Side-chain replacements in a minibinder against an oxidoreductase

The target was an oxidoreductase, or possibly one domain of it: MTGGPGSTTSEFVRDVMTPGVVAVRPDASLVEAAQLMRAQDIGDVVVADGQDVVGVLTDRDIAVRAVAEGLDPLTVSAGAVCTPDPVMVVPDDPVSAAIALMRARAVRRLPVVENGLPVGMVSLGDLAEARDPDSALADISRAAPDGARDSGGRDTL

The starting binder had 94 residues: SSFEAEAVARDEDGVEYRWVARAEPPDEGSGGPVYLLQVINENDDPPGFSLFLGHADDALAFLRLLAEDEPNPAQREIFERLADEFEAWAERNR

A model of the two together, with the target as the first chain:
Amino acid sequence: MTGGPGSTTSEFVRDVMTPGVVAVRPDASLVEAAQLMRAQDIGDVVVADGQDVVGVLTDRDIAVRAVAEGLDPLTVSAGAVCTPDPVMVVPDDPVSAAIALMRARAVRRLPVVENGLPVGMVSLGDLAEARDPDSALADISRAAPDGARDSGGRDTL
Amino acid sequence: SSFEAEAVARDEDGVEYRWVARAEPPDEGSGGPVYLLQVINENDDPPGFSLFLGHADDALAFLRLLAEDEPNPAQREIFERLADEFEAWAERNR
């Protein structure tokens, strides 16, 4: 919004994404997934079979889909709890397309895939900062410790 | 030029821990080489896997964070060794 409407950025997903993808196999326990989230200070992991993205698992999914249901996180698998078949973007997608997809599918994070390989992760906070770095939302993203804490609570993005 | 390293250590109770790290040769991509790093817990049957896909510097950071988070000194030592081995390998293949 710092520029006029028709002069907005030509920025691409690759310019704003977090490079690299942290993943677990589908048969990983929820405890393994949560430990990885803690170690990496992130709120989600990709569930992948080799290079093939199967789903996305968030700390909210663990709390709501497993703990609230009384499931045993030592034995229940990431594959069983994840959101399967996630919508994805490519690094060359414009930021506006990623925002539109997040809105259409009601998701706040998208895996970024190139030639079948997960290469990064983009969040709504990343996209908001890229389009309006002075917004209150962008300020919160820059000031907050890692994104895992923000994604661990209700995200206002 | 793939990467593989194994590290073994014992805790204070004599329990032995064994982990393997592998990185496949990178795929070609417009953003540069992308490695699949597998960190494998050989103590489990079947072995547990953590995965990281990304560039070498990010993969090294991933390993260092596993070590920093690990409360078990024997397993922390293992992750530090795997990270040191990956760092040396990445330097040779720069």

The site combined strand and helix. The binder's fourth strand made backbone hydrogen bonds with target V21 and A23, while its helix lay against target L36, R38, A39 and Q40. Every structure and outcome here was computed, and none was measured. Each design was made by replacing binder residues in the best design so far, the parent.

The first design combined V34->N, L53->Y, F62->K and L65->S. On the strands, V34 had touched target V119, and L53 target V21 and P118. On the helix, F62 had lain against target V22, L36 and Q40, and L65 against target Q40. Predicted affinity was far lower than the parent's. No reliable pose emerged, perhaps because several hydrophobic contacts became more polar at once.

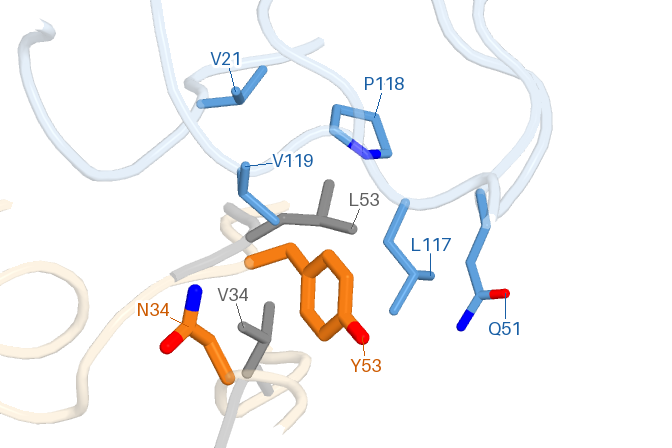
L53->Y and V34->N on the parent's pose near target V21, P118 and V119, with old side chains gray, new ones orange and target residues blue. In every panel, a dashed line is a polar contact in that particular model; the discussion ignores those that don't recur across predictions.

Next came E24->A and V34->L, on the second and third strands. E24 had grazed target Q51, and V34 had rested on target V119. With these in place, the binder was predicted to underperform the parent badly. Its placement was uncertain, and the contacts did not explain so large a loss.

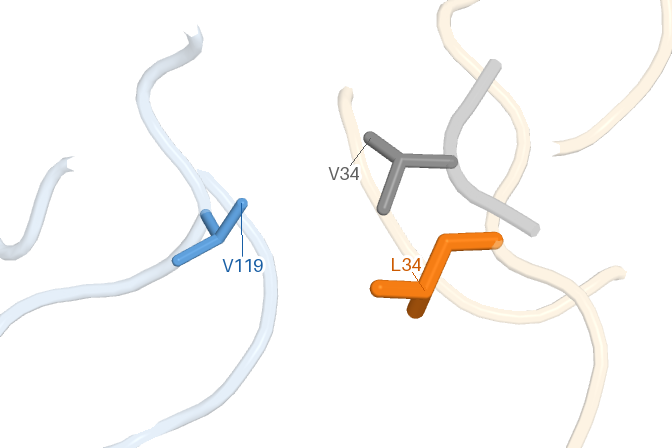
V34->L beside target V119.

F52->T and F62->L replaced two rings that shared target V22, with F52 also covering target G20 and V21 from the fourth strand. Where these replacements were made, modelled affinity fell steeply. There was no dependable pose, and the smaller side chains may have left that surface poorly covered.

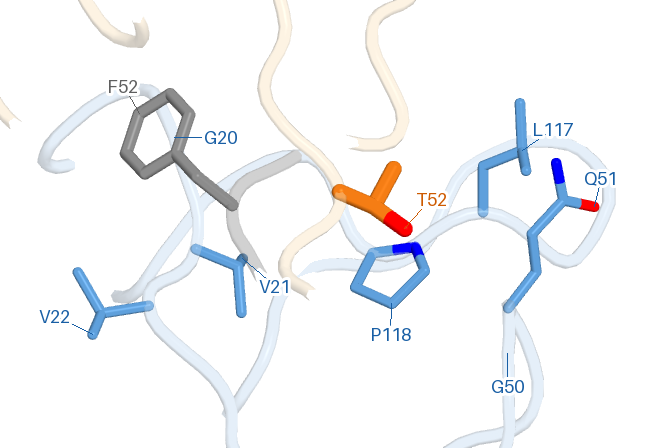
F52->T on the parent's pose near target G20, V21 and V22.

L36->H changed a third-strand binder residue with no lasting target contact, while L53->Q changed the leucine against target P118. Judged against the parent, the pair conferred greatly diminished predicted binding. No clear pose formed. Glutamine may have suited the proline surface poorly, or histidine may have disturbed the binder's own fold.

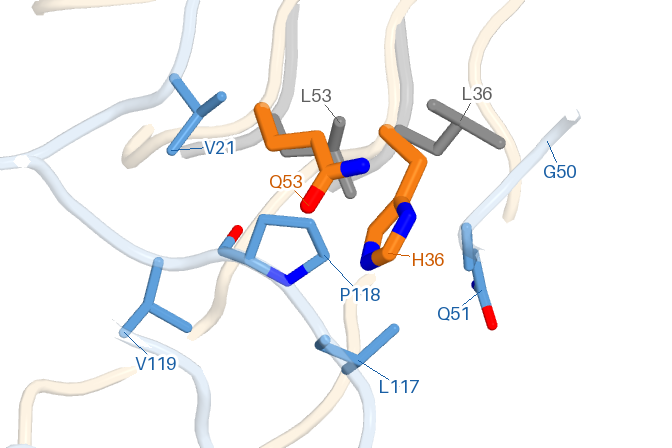
L53->Q and L36->H on the parent's pose near target V21 and P118.

In the helix, F62->M came with L66->F. F62 had sat on target V22, L36 and Q40, while L66 only brushed target L36, A39 and Q40. This variant's computed affinity was far below the parent's. Its pose was unresolved, suggesting that a ring one turn along could not substitute for F62.

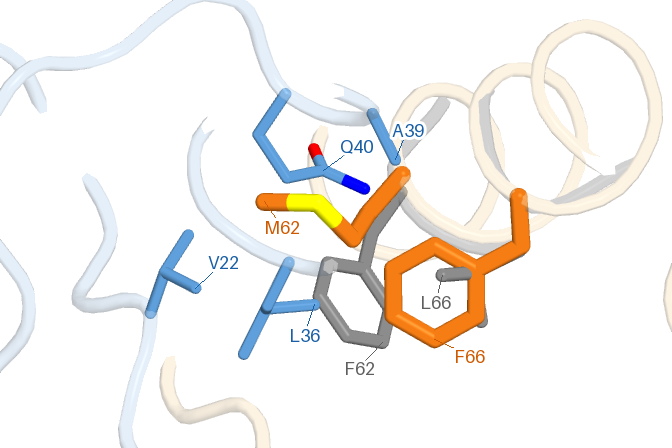
F62->M and L66->F near target V22, L36, A39 and Q40.

P26->I and G48->S altered the second and fourth strands. P26 had held no steady contact, and G48 had scarcely reached target E32. With both in place, the binder was predicted to outperform the parent by a wide margin, and it became the new parent. I26 lay against target Q51 and L117, S48 hydrogen-bonded to target E32, and L53 now reached target Q51. Both new residues also generally suit strands better than proline and glycine, which may have helped.

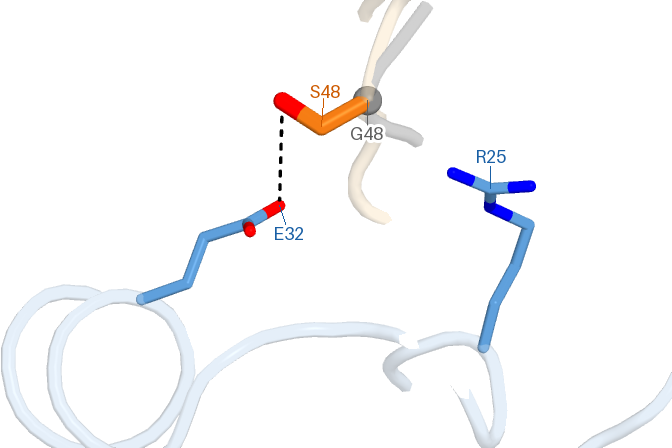
G48->S near target R25 and E32.

Then came G29->A, at a loop position without steady contact, and D69->N, at a helix position that touched target A39 and formed a salt bridge with target R38. With these replacements, predicted affinity climbed sharply, and both were carried forward. N69 traded the salt bridge for a hydrogen bond to the backbone of target A39. A29 skimmed target E114, L117 and V119, binder S30 hydrogen-bonded to target E114, and binder L51 reached target V24. An amide that can donate a hydrogen bond and a less flexible loop could each have contributed.

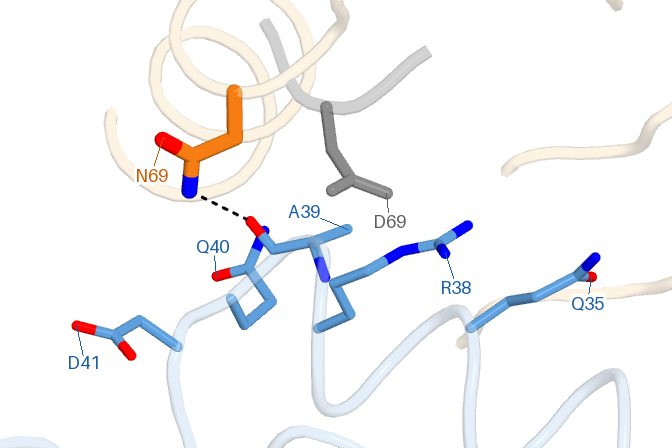
D69->N near target R38, A39 and Q40.

S50->L and F52->S changed fourth-strand residues that had covered target L36 and target G20 through V22, respectively. Relative to the parent, they conferred much weaker modelled binding. No trustworthy pose remained. As with threonine, a small polar residue at 52 probably covered too little.

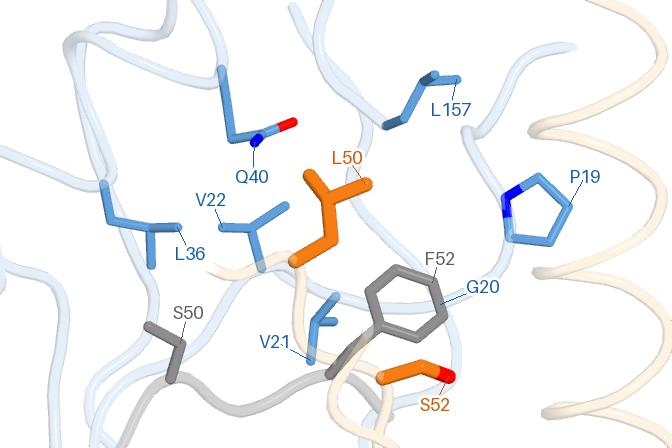
F52->S and S50->L near target G20, V21, V22 and L36.

Another design joined S48->N, F49->S, L51->Y and F62->M. The three strand residues had touched target E32, R25 and the A23 to R25 stretch, respectively, and F62 had covered target V22, L36 and Q40. Expected affinity was far lower than the parent's. With no convincing pose, the cause stayed unclear, though losing two phenylalanines was a plausible one.

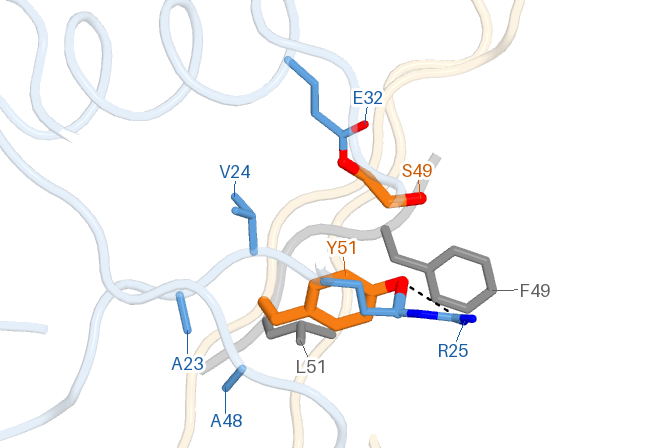
L51->Y and F49->S near target A23, V24 and R25.

V34->N and S48->D replaced residues that in this parent rested on target L117 and E32. Carrying them, the binder was predicted to fall far short of the parent. Both contacts persisted, but D48 put a negative charge beside target E32, and binder L51 lost target V24. Repulsion was a likely cause, although N34 could have shared the blame.

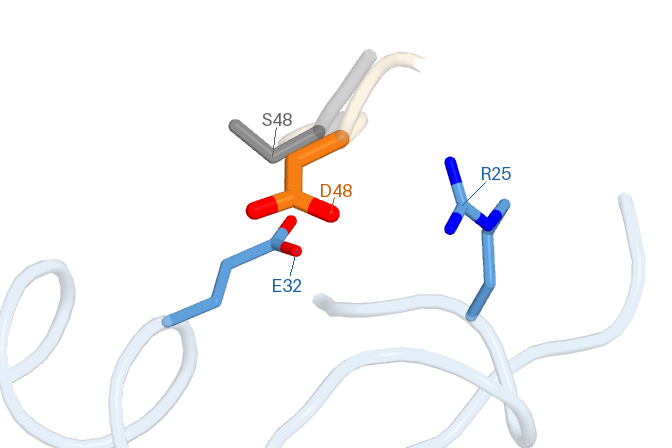
S48->D near target R25 and E32.

D27->T, S50->Y, L51->Y and L66->V came together. D27 had touched target L117, S50 target L36, and L51 target A23 through R25, while L66 grazed target A39 and Q40. Computed affinity dropped a long way. T27, Y50 and V66 kept those contacts, and Y51 hydrogen-bonded to the backbone of target A48 and G50 but left target V24. Binder I26 lost target L117, and binder S30 lost its bond to target E114. The bulky tyrosines may have shifted the binder at the expense of distant contacts.

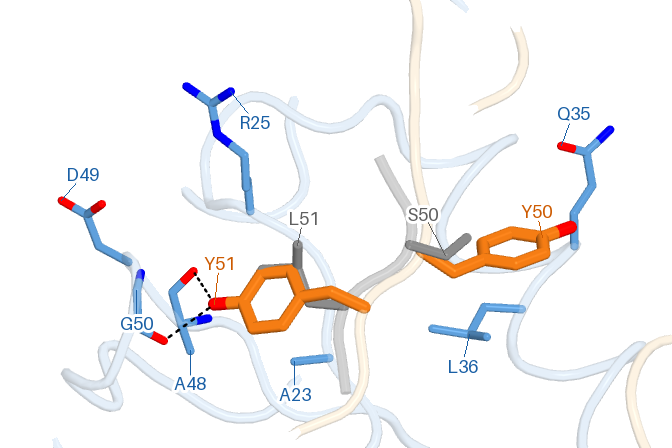
L51->Y and S50->Y near target A23, R25, L36, A48 and G50.

The next replacements were D27->G, F49->I, L53->F and L65->R. D27, F49 and L65 had touched target L117, R25 and Q40, respectively, and L53 target V21, Q51 and P118. Judged against the parent, the set conferred improved predicted binding, and this design became the parent. F53 extended to target A23 and A48, and R65 hydrogen-bonded to target Q40. I49 kept target R25, while G27 nearly left target L117. Nearby, binder E28 gained a backbone hydrogen bond to target N115, and binder A29 settled against target E114. Broader coverage and the new bonds may both have helped.

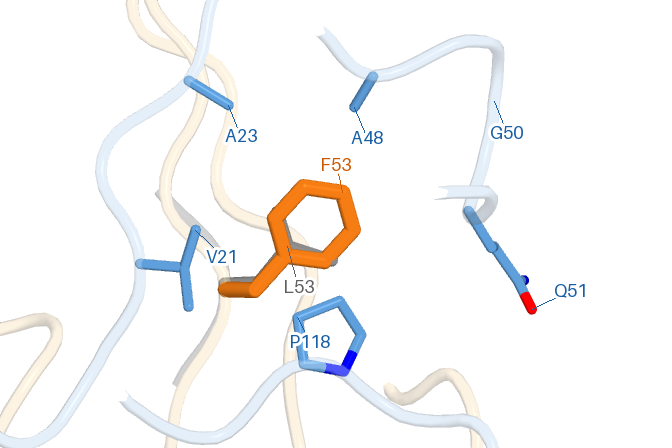
L53->F among target V21, A23, A48, Q51 and P118.

On the helix, D58->S and N69->S replaced residues that had touched target P19 and bonded to the backbone of target A39. Predicted affinity was similar, and the parent was retained. The serines kept both interactions, suggesting that a hydroxyl could serve in place of the amide at 69.

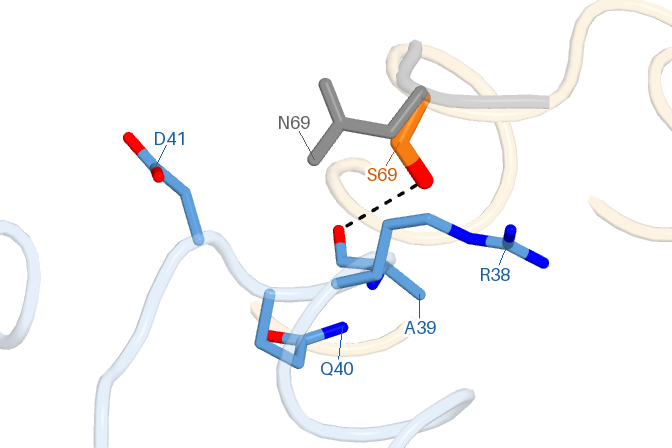
N69->S near target R38, A39 and Q40.

E28->D and F53->D changed the residue bonded to target N115 and the ring spanning target V21, A23, A48, Q51 and P118. With these in place, the binder was predicted to underperform the parent severely. It adopted a different pose, in which D28 had no steady contact. D53 paired with the backbone of target A23 and R25 and formed a salt bridge with that arginine, close to the like-charged target E32. A carboxylate probably could not be accommodated where the ring had been.

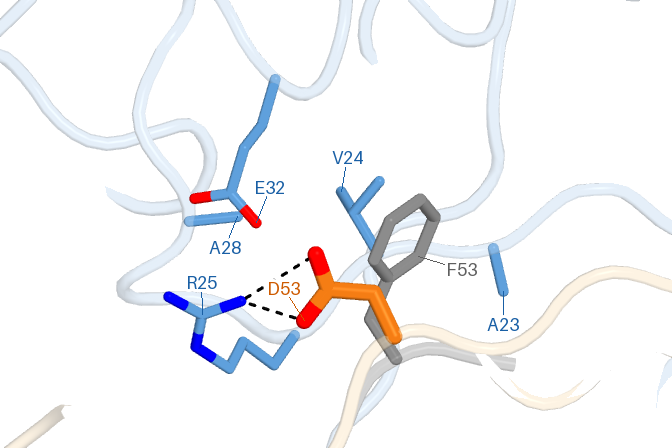
F53->D near target A23, R25 and E32, with the parent laid onto the variant's pose.

F52->L and F53->I replaced the neighbouring rings over target G20 through V22 and the patch around target A48 and P118. Here modelled affinity was preserved, and the parent stayed. L52 kept its contacts, I53 retained the backbone pairing and target P118, and binder D58 gained target G20. Hydrophobic character apparently mattered more than aromaticity.

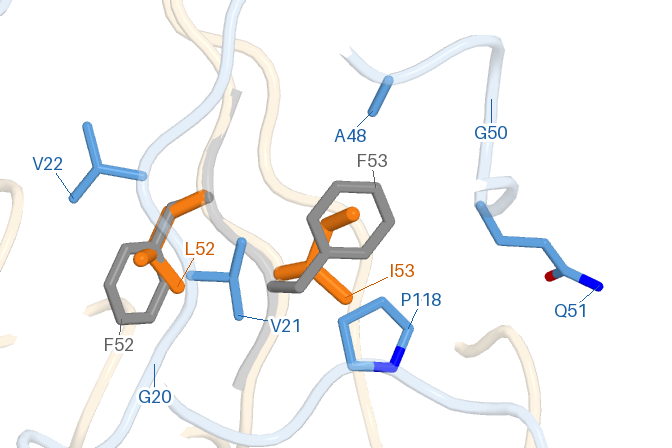
F53->I and F52->L near target G20, V21, V22 and P118.

E28->Y, A29->V, G54->M and N69->A made up another design. E28 and N69 had bonded to target N115 and A39, A29 had touched target E114, and G54 had brushed target G20 and P118. Compared with the parent, they conferred diminished predicted binding. Y28 kept its backbone bond, V29 added target L117 and V119, and M54 hardly touched the target. A69 lost contact, and binder F62 lost target L36 and its bond to target Q40. A loosened helix may have outweighed the loop's gains.

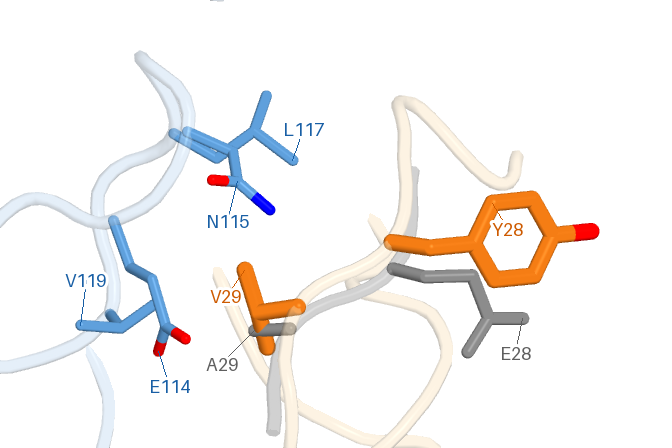
A29->V and E28->Y near target E114, N115, L117 and V119.

The best design overall carried P26->I, D27->G, G29->A, G48->S, F49->I, L53->F, L65->R and D69->N, and was predicted to bind far better than the start: SSFEAEAVARDEDGVEYRWVARAEPIGEASGGPVYLLQVINENDDPPSISLFFGHADDALAFLRRLAENEPNPAQREIFERLADEFEAWAERNR

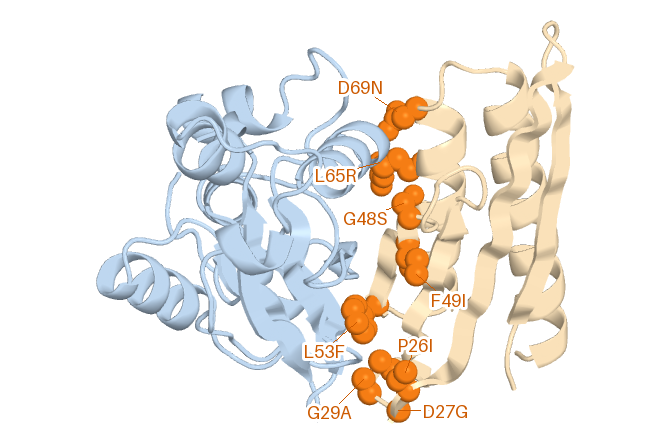
The final complex, with the target pale blue, the binder pale orange and side chains that differ from the start as orange spheres.

The predictions favored a binder strand paired with target A23 and V21 through positions 51 and 53, with leucine at 51 and sizeable hydrophobic residues at 52 and 53. On the helix, they favored F62 over target V22 and L36, arginine at 65 by target Q40, and a neutral hydrogen-bond donor at 69 for target A39. At the edges, they favored isoleucine at 26, serine at 48, and a loop reaching target E114.

They disfavored designs with polar residues at 52 or 53, tyrosine at 51, an acid facing target E32, or replacements of binder V34 or F62. Because replacements always came in groups, each of these preferences remained an inference.